# An antibody Fv against a terminase small subunit

How can one binding surface suit hydrocarbon, charge and exposed backbone at once? The terminase small subunit from Streptomycetaceae poses this problem: its helices set nonpolar side chains beside charged ones, with both chain ends nearby.

Target: MAYYELAKSYRLAQATRTGKKNAKRNIRLHDEVATAVNRQMVSDKRMLGLRALKPSHYVDAAITLVREVPVADLIKAADDFRDQHLGEEGGSASANHYSISTKNDEWLDDMMDELLLANTTGLHGHMINVIVQSLLAQLQAEAPA

Starting Fv: VH: EVQLVESGGGLVQPKGSLKLSCAASGFTFSDHYVNWVRQAPGKGLEWVARIQGGIFGYVTYYADSVKDRFTISRDDSQSMLYLQMNNLKTEDTAMYYCVRGNLDYWGQGTSVTVSS VL: DIQMTQSPASLSASVGETVTITCRASGNIEFALAWFQQKQGKSPQLLVYNANKLKDGVPSRFSGSGSGTQYSLKINSLQPEDFGSYYCQHDSSKSSTFGGGTKLEIK

Computed backbone of the complex, before any changes:
């Protein structure tokens, strides 16, 4: 359940502020994706009563949900994301620092290495954006109408 | 409206095989992860298996009691969920439910009886 | 890995009474807890999701509460249609775990 992973990311991030560090990672999200995260976050703050909920929790939970997905499937999803934006000027993207678990930070490094071996490093940004979109889609599917 | 309709249940001998089906309608099936949940006669609910959607690589998860004997699969083009059950045991006797996502919608179930 | 301990296993009550069913998790489940009602011969029906949110169409006499490892379902002013079995359930990203159930019977 995506809401379980989101709530867990929030709780563990609160704990690391008192004794153990998260990794800070520079991630470039498309404006469309960043806006969708912010809309979801405002709604979830009210629903869950999590006042310190931040975009970082969404990025962290999104990575957790895909850690067991085969690399080839993630590459295909990133490629599909790129193709969906070929007919439009891509929206601008902004790089921001996101606080994520060290395990997820290491997984991102491993994924960059896999992209290098597959000669697809140009898909790195698209992969991160589609991973975040996938979390948002699953959160919406889990929310009753 | 959301509908899940299971089929393929029946009487089967121990060590036999059976394949259950679930037809989904009224929602975008490919957007949802889906589950099988079972209930033995007079007993509680037991989660059996889960399969993710394509955006999560169709990753599968199984209860320990069925791992290596049961295989969950899906066909998004036909909006179908399947459960292949092999090497069946008497303790697999149950009503089997097709269940959407976070268990918000349940089918009516299909009955499986494993008996000699 | 999460175990769900539901109590009581059975409960007898009269129409108009208020009843409470509890569920304890072996670890923090982050509000990822739901309550289901199952009437005899029927499929389970979702009542409460995210610990305290009522599914649309569920009567307001049902309420969920709790956090961390302790959760409860409360039924105020019990009605004849409320008798049946109740299950708590935790759902993670990988698996689902049900409590043992509570059979609610008319006194």
């Amino acid at each position: 359940m995506a809401y379980y992973e989101l709530a867990k990311s929030y709780r563990l991030a609160q704990a690391t502020r008192t004794g153990k560090k998260n990794a800070k990672r520079n991630i470039r999200l498309h404006d469309e994706v960043a806006t969708a995260v912010n809309r979801q976050m405002v709604s979830d703050k009210r629903m869950l009563g999590l006042r310190a909920l931040k975009p970082s929790h969404y990025v962290d939970a999104a990575i957790t949900l895909v850690r067991e997905v085969p690399v080839a499937d993630l590459i295909k999803a990133a490629d599909d994301f790129r193709d969906q934006h070929l007919g439009e000027e891509g929206g601008s993207a902004s790089a921001n620092h996101y606080s994520i678990s060290t395990k997820n930070d290491e997984w991102l490094d491993d994924m960059m290495d896999e992209l290098l071996l597959a000669n697809t490093t140009g898909l790195h940004g698209h992969m991160i954006n589609v991973i975040v979109q996938s979390l948002l889609a699953q959160l919406q599917a889990e929310a009753p109408a | 409206e959301v509908q899940l309709v299971e089929s393929g249940g029946g009487l089967v001998q121990p060590k036999g095989s059976l394949k259950l089906s679930c037809a989904a309608s009224g929602f975008t099936f490919s957007d949802h992860y889906v589950n099988w949940v079972r209930q033995a006669p007079g007993k509680g609910l037991e989660w059996v298996a889960r399969i993710q959607g394509g955006i999560f690589g169709y990753v599968t998860y199984y209860a320990d009691s069925v791992k290596d004997r049961f295989t969950i699969s899906r066909d998004d083009s036909q909006s179908m969920l399947y459960l292949q059950m092999n090497n069946l045991k008497t303790e697999d006797t149950a009503m089997y439910y097709c269940v959407r996502g976070n268990l918000d919608y349940w089918g009516q179930g299909t009955s499986v009886t494993v008996s000699s | 890995d999460i175990q769900m301990t539901q109590s009581p296993a059975s409960l007898s009550a009269s129409v108009g009474e208020t009843v409470t069913i509890t569920c304890r998790a072996s670890g923090n489940i982050e509000f990822a807890l739901a309550w289901f009602q199952q009437k005899q011969g029927k499929s389970p029906q979702l009542l409460v999701y995210n610990a305290n949110k009522l599914k649309d169409g569920v009567p307001s006499r049902f309420s969920g509460s709790g956090s961390g490892t302790q959760y409860s379902l409360k039924i105020n002013s019990l009605q004849p249609e409320d008798f049946g079995s109740y299950y708590c359930q935790h759902d993670s990203s990988k698996s689902s775990t049900f409590g043992g159930g509570t059979k609610l019977e008319i006194k």

Every structure, and every gain, loss or tie in binding, is a computational estimate rather than a measurement. Binder residues are marked VH or VL and numbered sequentially along each chain; other residues are the target's. Each variant is built on and compared with the template, the best design so far.

Initially, VH F56 rests against target L65, V66, S134 and Q138, while VL gathers around target Y4 and forms salt bridges to R11 and E68.

## VH Y33K+Q52S+I55F + VL I29Y

Against the starting design, these swaps are computed to be strongly negative for binding. In the template, VH Y33 hydrogen-bonds to target E142 and VH I55 meets S134, while VH Q52 and VL I29 only graze the surface. The variant has no reliable placement, so the cause is unresolved.

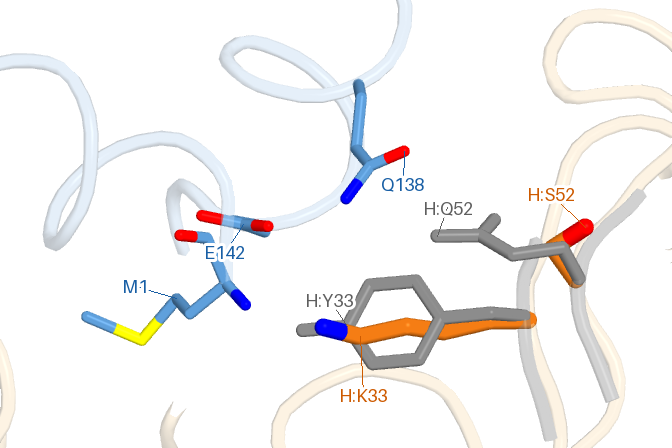
VH Y33K+Q52S overlaid on the template's pose near target M1, Q138 and E142, with old side chains gray, new ones orange and target residues blue. Each close-up shows one of several predicted models, with close polar atoms joined by dashes; the text counts only contacts that most of the models share.

## VH D31E+Y33W + VL E30W

The predicted effect on binding is strongly negative. Tryptophans replace both the tyrosine bonded to target E142 and the glutamate paired with R11; VH D31 only brushes A141. Lost polar partners or added bulk could be responsible, but no dependable complex emerges.

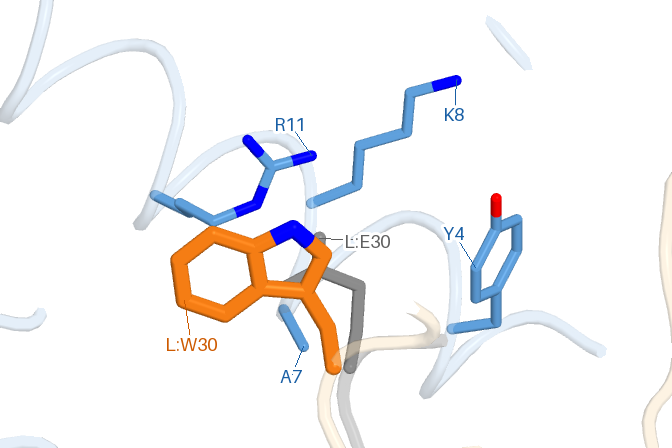
VL E30W overlaid on the template's pose beside target Y4, A7, K8 and R11.

## VH Q52R + VL A32V+K53N+S92E

All told, this variant is expected to bind more strongly, and it becomes the template. Where glutamine scarcely reaches the target, VH R52 lies against M1 and L65 and hydrogen-bonds to the L65 backbone. Arginine's reach and hydrogen-bond donors suit an exposed carbonyl.

VL V32 and VL E92 stay on target Y4, and VL N53 on M47, although the bonds from the old VL side to the M1 and M47 backbones at positions 92 and 53 disappear. The swaps share the credit.

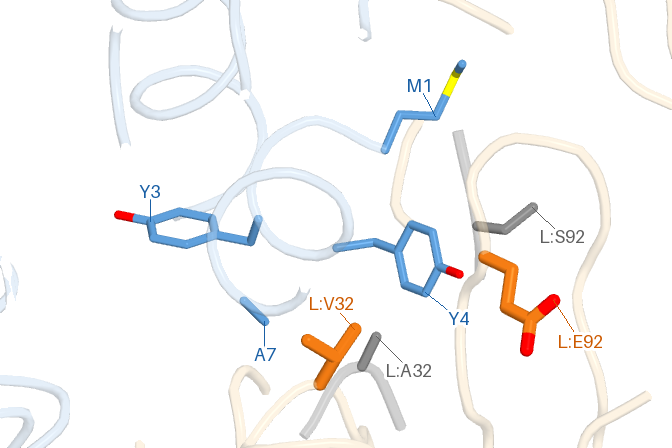
VL A32V+S92E beside target M1, Y3, Y4 and A7.

## VH G57D + VL Y49L+N50D+N53M

These swaps are predicted to make the Fv bind far worse. In the template, VL Y49 bonds to the target P144 backbone, VL N50 meets Y3 and L48, VL N53 meets M47, and VH G57 skims D73. New carboxylates near nonpolar or acidic residues may be costly, though the variant's placement is uncertain.

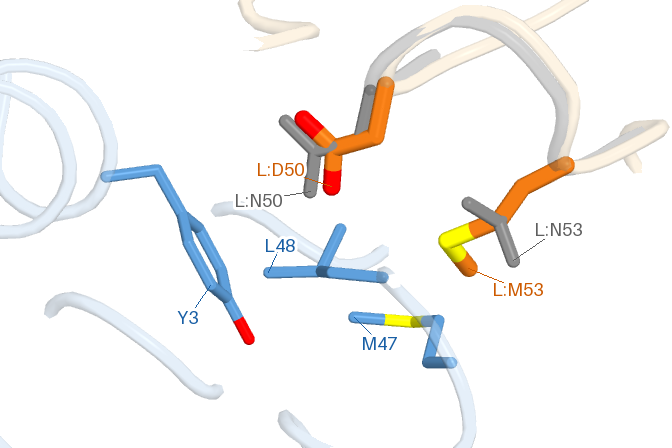
VL N50D+N53M overlaid on the template's pose near target Y3, M47 and L48.

## VH R52S

Compared with the template, VH R52S is computed to be strongly unfavorable. Serine gives up the contacts with target M1 and L65, including the backbone bond, and VH Y33 also loses E142. The arginine therefore appears both to grip the target and to steady its neighbors.

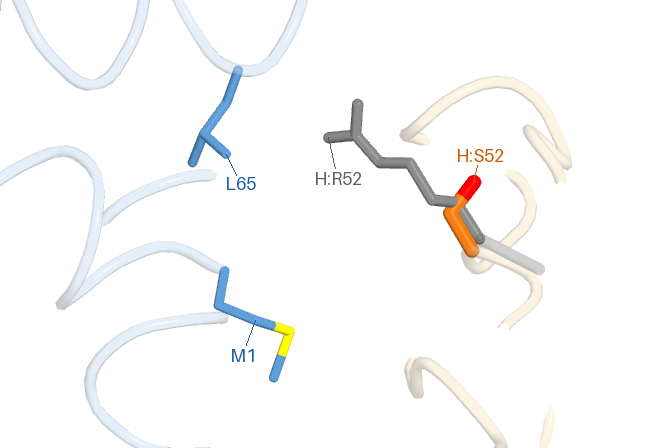
VH R52S with target M1 and L65.

## VL Y49N

The modelled effect of VL Y49N on binding is about neutral, and the template stays. Tyrosine lies along target A143 and P144 and bonds to the P144 backbone. Asparagine still touches P144 and bonds to the E142 backbone instead, plausibly an even trade.

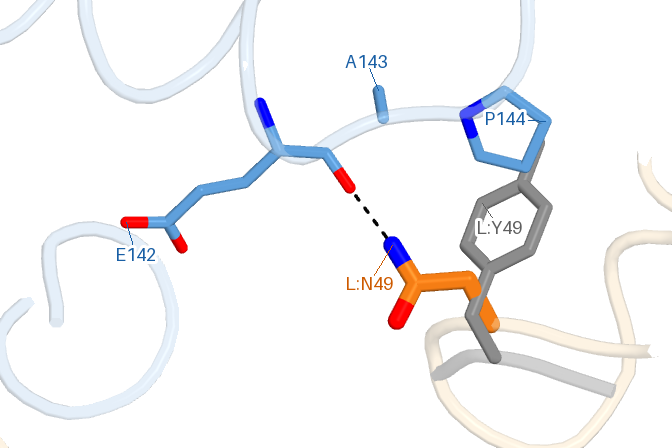
VL Y49N with target E142, A143 and P144.

## VH V59R

Overall, the VH V59R variant is expected to bind much more weakly. Valine rests against target E68, so arginine might seem to offer a salt bridge, yet no trustworthy pose results. The long, charged side chain may not fit here, but the contacts cannot establish why.

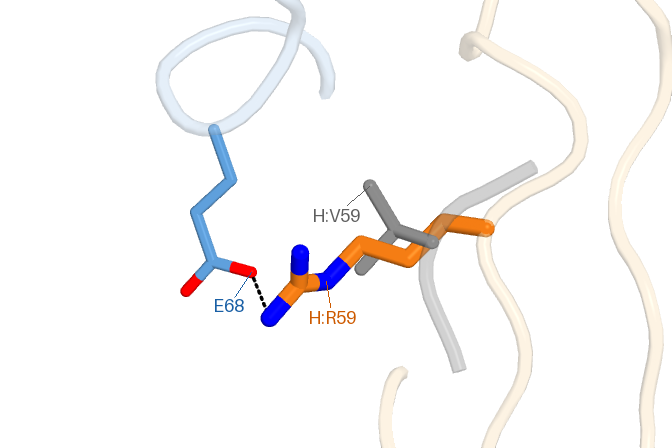
VH V59R with target E68.

## VH R52I + VL E30F+D56E

This combination makes predicted binding far worse. Isoleucine cannot supply the side-chain bond from VH R52 to target L65. The VL swaps also alter residues touching A7 and A145, and without a settled pose their share of the loss is unknown.

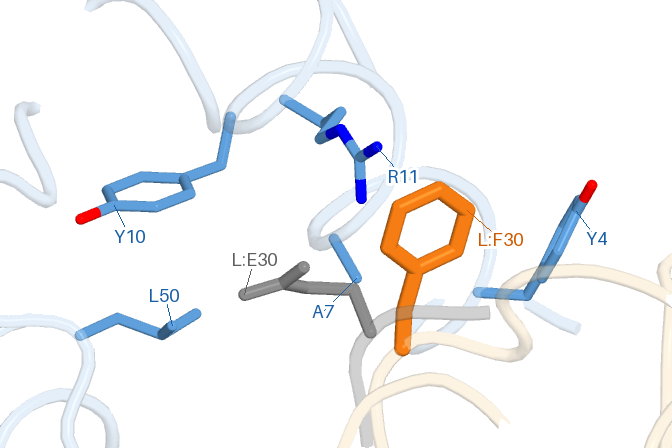
VL E30F among target Y4, A7, Y10, R11 and L50.

## VL N28W+V32F+N53I

Relative to the template, these swaps are computed to be negative for binding. VL F32 spreads from target Y4 onto Y3 and A7, and VL I53 keeps M47, but VL W28 loses R11. Elsewhere, VL F31 leaves Y3 and VH Y33 loses its bond to E142. The larger rings may gain local contact by shifting the wider interface.

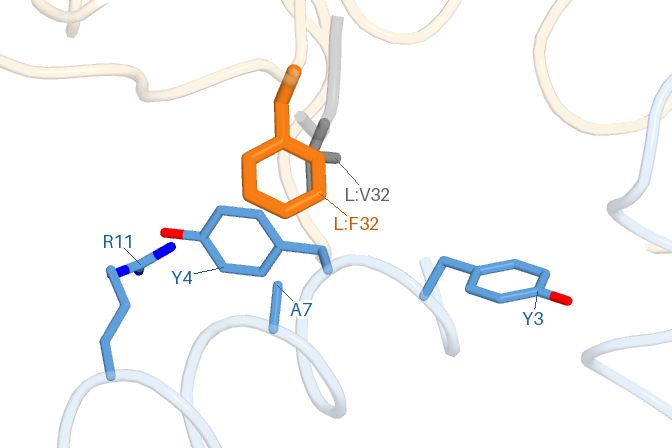
VL V32F with target Y3, Y4, A7 and R11.

## VL F31M

The predicted effect of VL F31M is a large loss of binding. Phenylalanine sits among target Y3, A7, L48 and L50, whereas methionine holds no lasting contact. VL Y49 also loses its backbone bond, and a restored salt bridge from VL E30 to R11 does not compensate. This patch seems to need the ring's broad, rigid shape as well as its nonpolar character.

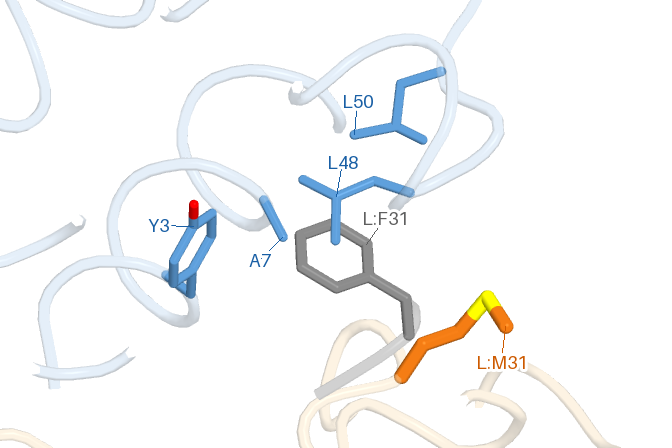
VL F31M with target Y3, A7, L48 and L50.

## VL N50L

All told, the VL N50L variant is expected to bind more strongly, and it is carried forward. Leucine keeps asparagine's contacts with target Y3 and L48 and adds M47. A hydrocarbon probably suits these largely nonpolar neighbors better than an amide, which pays to shed water.

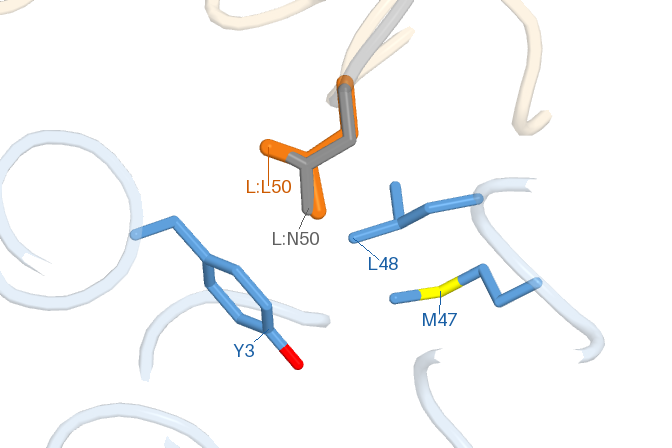
VL N50L with target Y3, M47 and L48.

## VH V59L+N102G + VL S93L

These swaps are predicted to make the Fv bind better, giving a new template. VH L59 extends from target E68 to V69, and VL L93 trades serine's hydrogen bond to E5 for contact with M1. VH G102 surrenders asparagine's bond to the E142 backbone.

Nearby, VH I55 gains target A77, while VH R52 leaves M1 but keeps its bond to L65. Added nonpolar contact may outweigh the lost hydrogen bonds, although no swap is isolated.

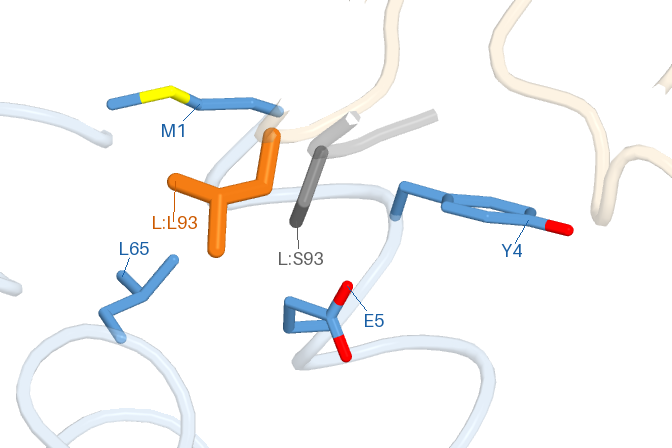
VL S93L with target M1, Y4, E5 and L65.

## VL Y49T+L50R+D56Y+L93K

Against the template, this set is computed to be strongly negative for binding. Charges replace the leucines that cover target Y3, M47, L48 and M1, while the other swaps alter partners of the A143 to A145 tail. Burying charge is a plausible penalty, but no reliable structure supports a firmer account.

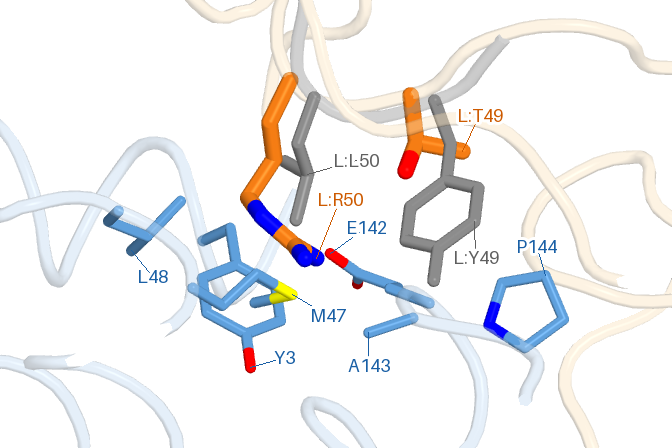
VL Y49T+L50R overlaid on the template's pose near target Y3, M47, L48 and P144.

## VH H32Y+F56L + VL Y49W

The modelled effect on binding is roughly neutral, and the swaps are not kept. VH L56 retains target V66, V69 and S134, exchanging Q138 for L74 and I131. VH Y32 settles against A141, and VL W49 adds Y3 and M47 but loses the bond to P144. With the bond from VH Y33 to E142 also gone, packing gains and polar losses may cancel.

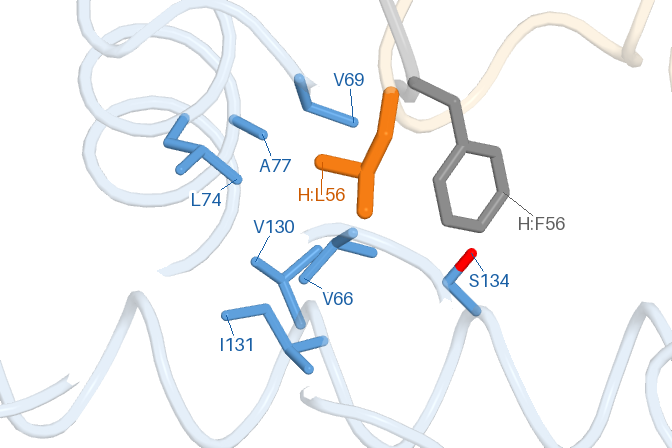
VH F56L among target V66, V69, L74, I131 and S134.

## VH Y33K+R52Q+G57R + VL N28Y

Taken as a whole, this variant is expected to bind much more weakly. VH K33 forms a salt bridge with target E142 but lacks tyrosine's packing against M1 and E142. VH Q52 loses the L65 backbone bond, while VH R57 and VL Y28 remain peripheral. The new ion pair apparently cannot repay these losses.

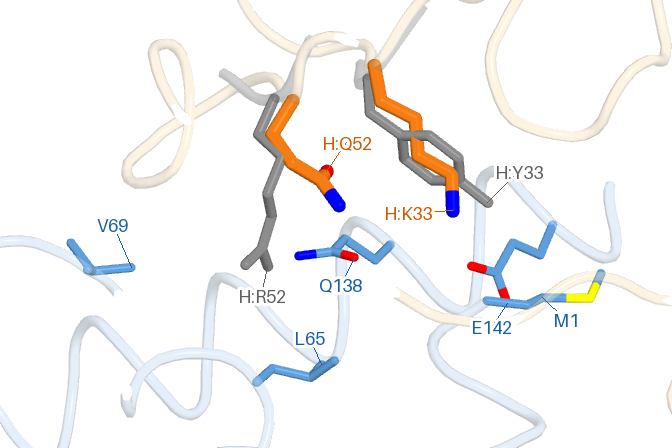
VH Y33K+R52Q with target M1, L65, Q138 and E142.

## VL K94H

VL K94H leaves predicted binding about the same, so lysine stays. Its salt bridge to target E68 gives way to a hydrogen bond and packing from histidine, and VH Y61 regains a bond to E68. This carboxylate seems about equally well served by either arrangement.

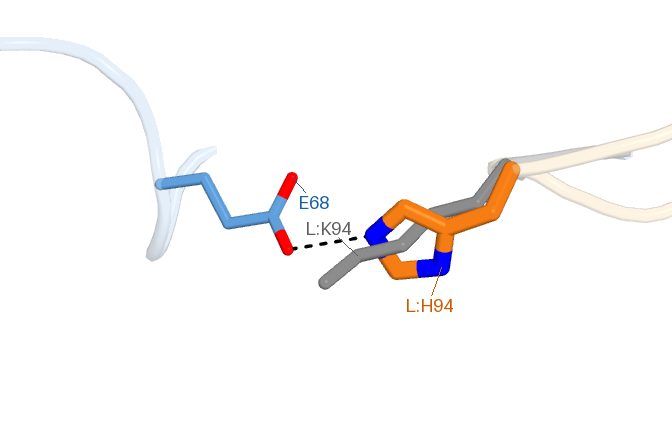
VL K94H with target E68.

## VH R52S+I55W + VL F31V+E92Y

Compared with the template, these swaps are computed to be strongly unfavorable. VH W55 gains a hydrogen bond to target S134 and VL Y92 stays on Y4, but VH S52 loses L65 and VL V31 merely brushes L48. Shortening VH R52 and VL F31 is the likely cause, since each position is sensitive when changed alone.

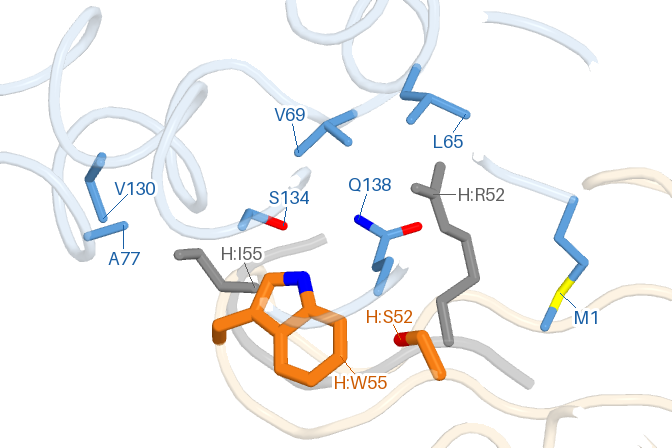
VH R52S+I55W near target M1, L65, A77, S134 and Q138.

## The resulting Fv

The best design carries VH Q52R+V59L+N102G and VL A32V+N50L+K53N+S92E+S93L. It is predicted to bind far better than the starting Fv, with a confidently modelled interface.

Final Fv: VH: EVQLVESGGGLVQPKGSLKLSCAASGFTFSDHYVNWVRQAPGKGLEWVARIRGGIFGYLTYYADSVKDRFTISRDDSQSMLYLQMNNLKTEDTAMYYCVRGGLDYWGQGTSVTVSS VL: DIQMTQSPASLSASVGETVTITCRASGNIEFVLAWFQQKQGKSPQLLVYLANNLKDGVPSRFSGSGSGTQYSLKINSLQPEDFGSYYCQHDELKSSTFGGGTKLEIK

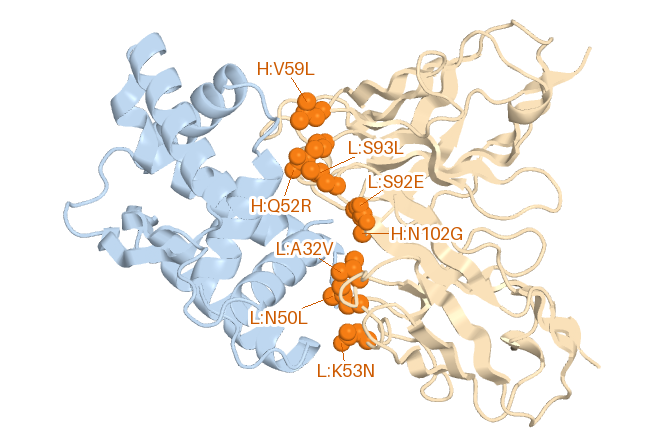
The final complex, with the target pale blue, the binder pale orange and side chains that differ from the start as orange spheres.

## What this target wants from a binder

The predictions favor nonpolar coverage joined to a well-placed backbone hydrogen bond. Single swaps give the clearest support to arginine at VH 52, reaching the target L65 backbone; phenylalanine at VL 31, against target A7, L48 and L50; and leucine at VL 50, over target Y3, M47 and L48.

Leucines at VH 59 and VL 93 and valine at VL 32 are favored only as parts of combinations. VH Y33 and VL E30 supply polar partners for target E142 and R11, though neither is tested alone. There is more latitude at VL 49, which accepts asparagine, at VL 94, which accepts histidine, and perhaps at VH 56, where leucine is tolerated alongside other swaps.

The predictions argue against shortening VH R52, removing the ring of VL F31 or placing arginine at VH 59. Less directly, they discourage charge at VL 50 and several bulky additions around the target's first helix. An extra salt bridge is not expected to make up for a lost anchor.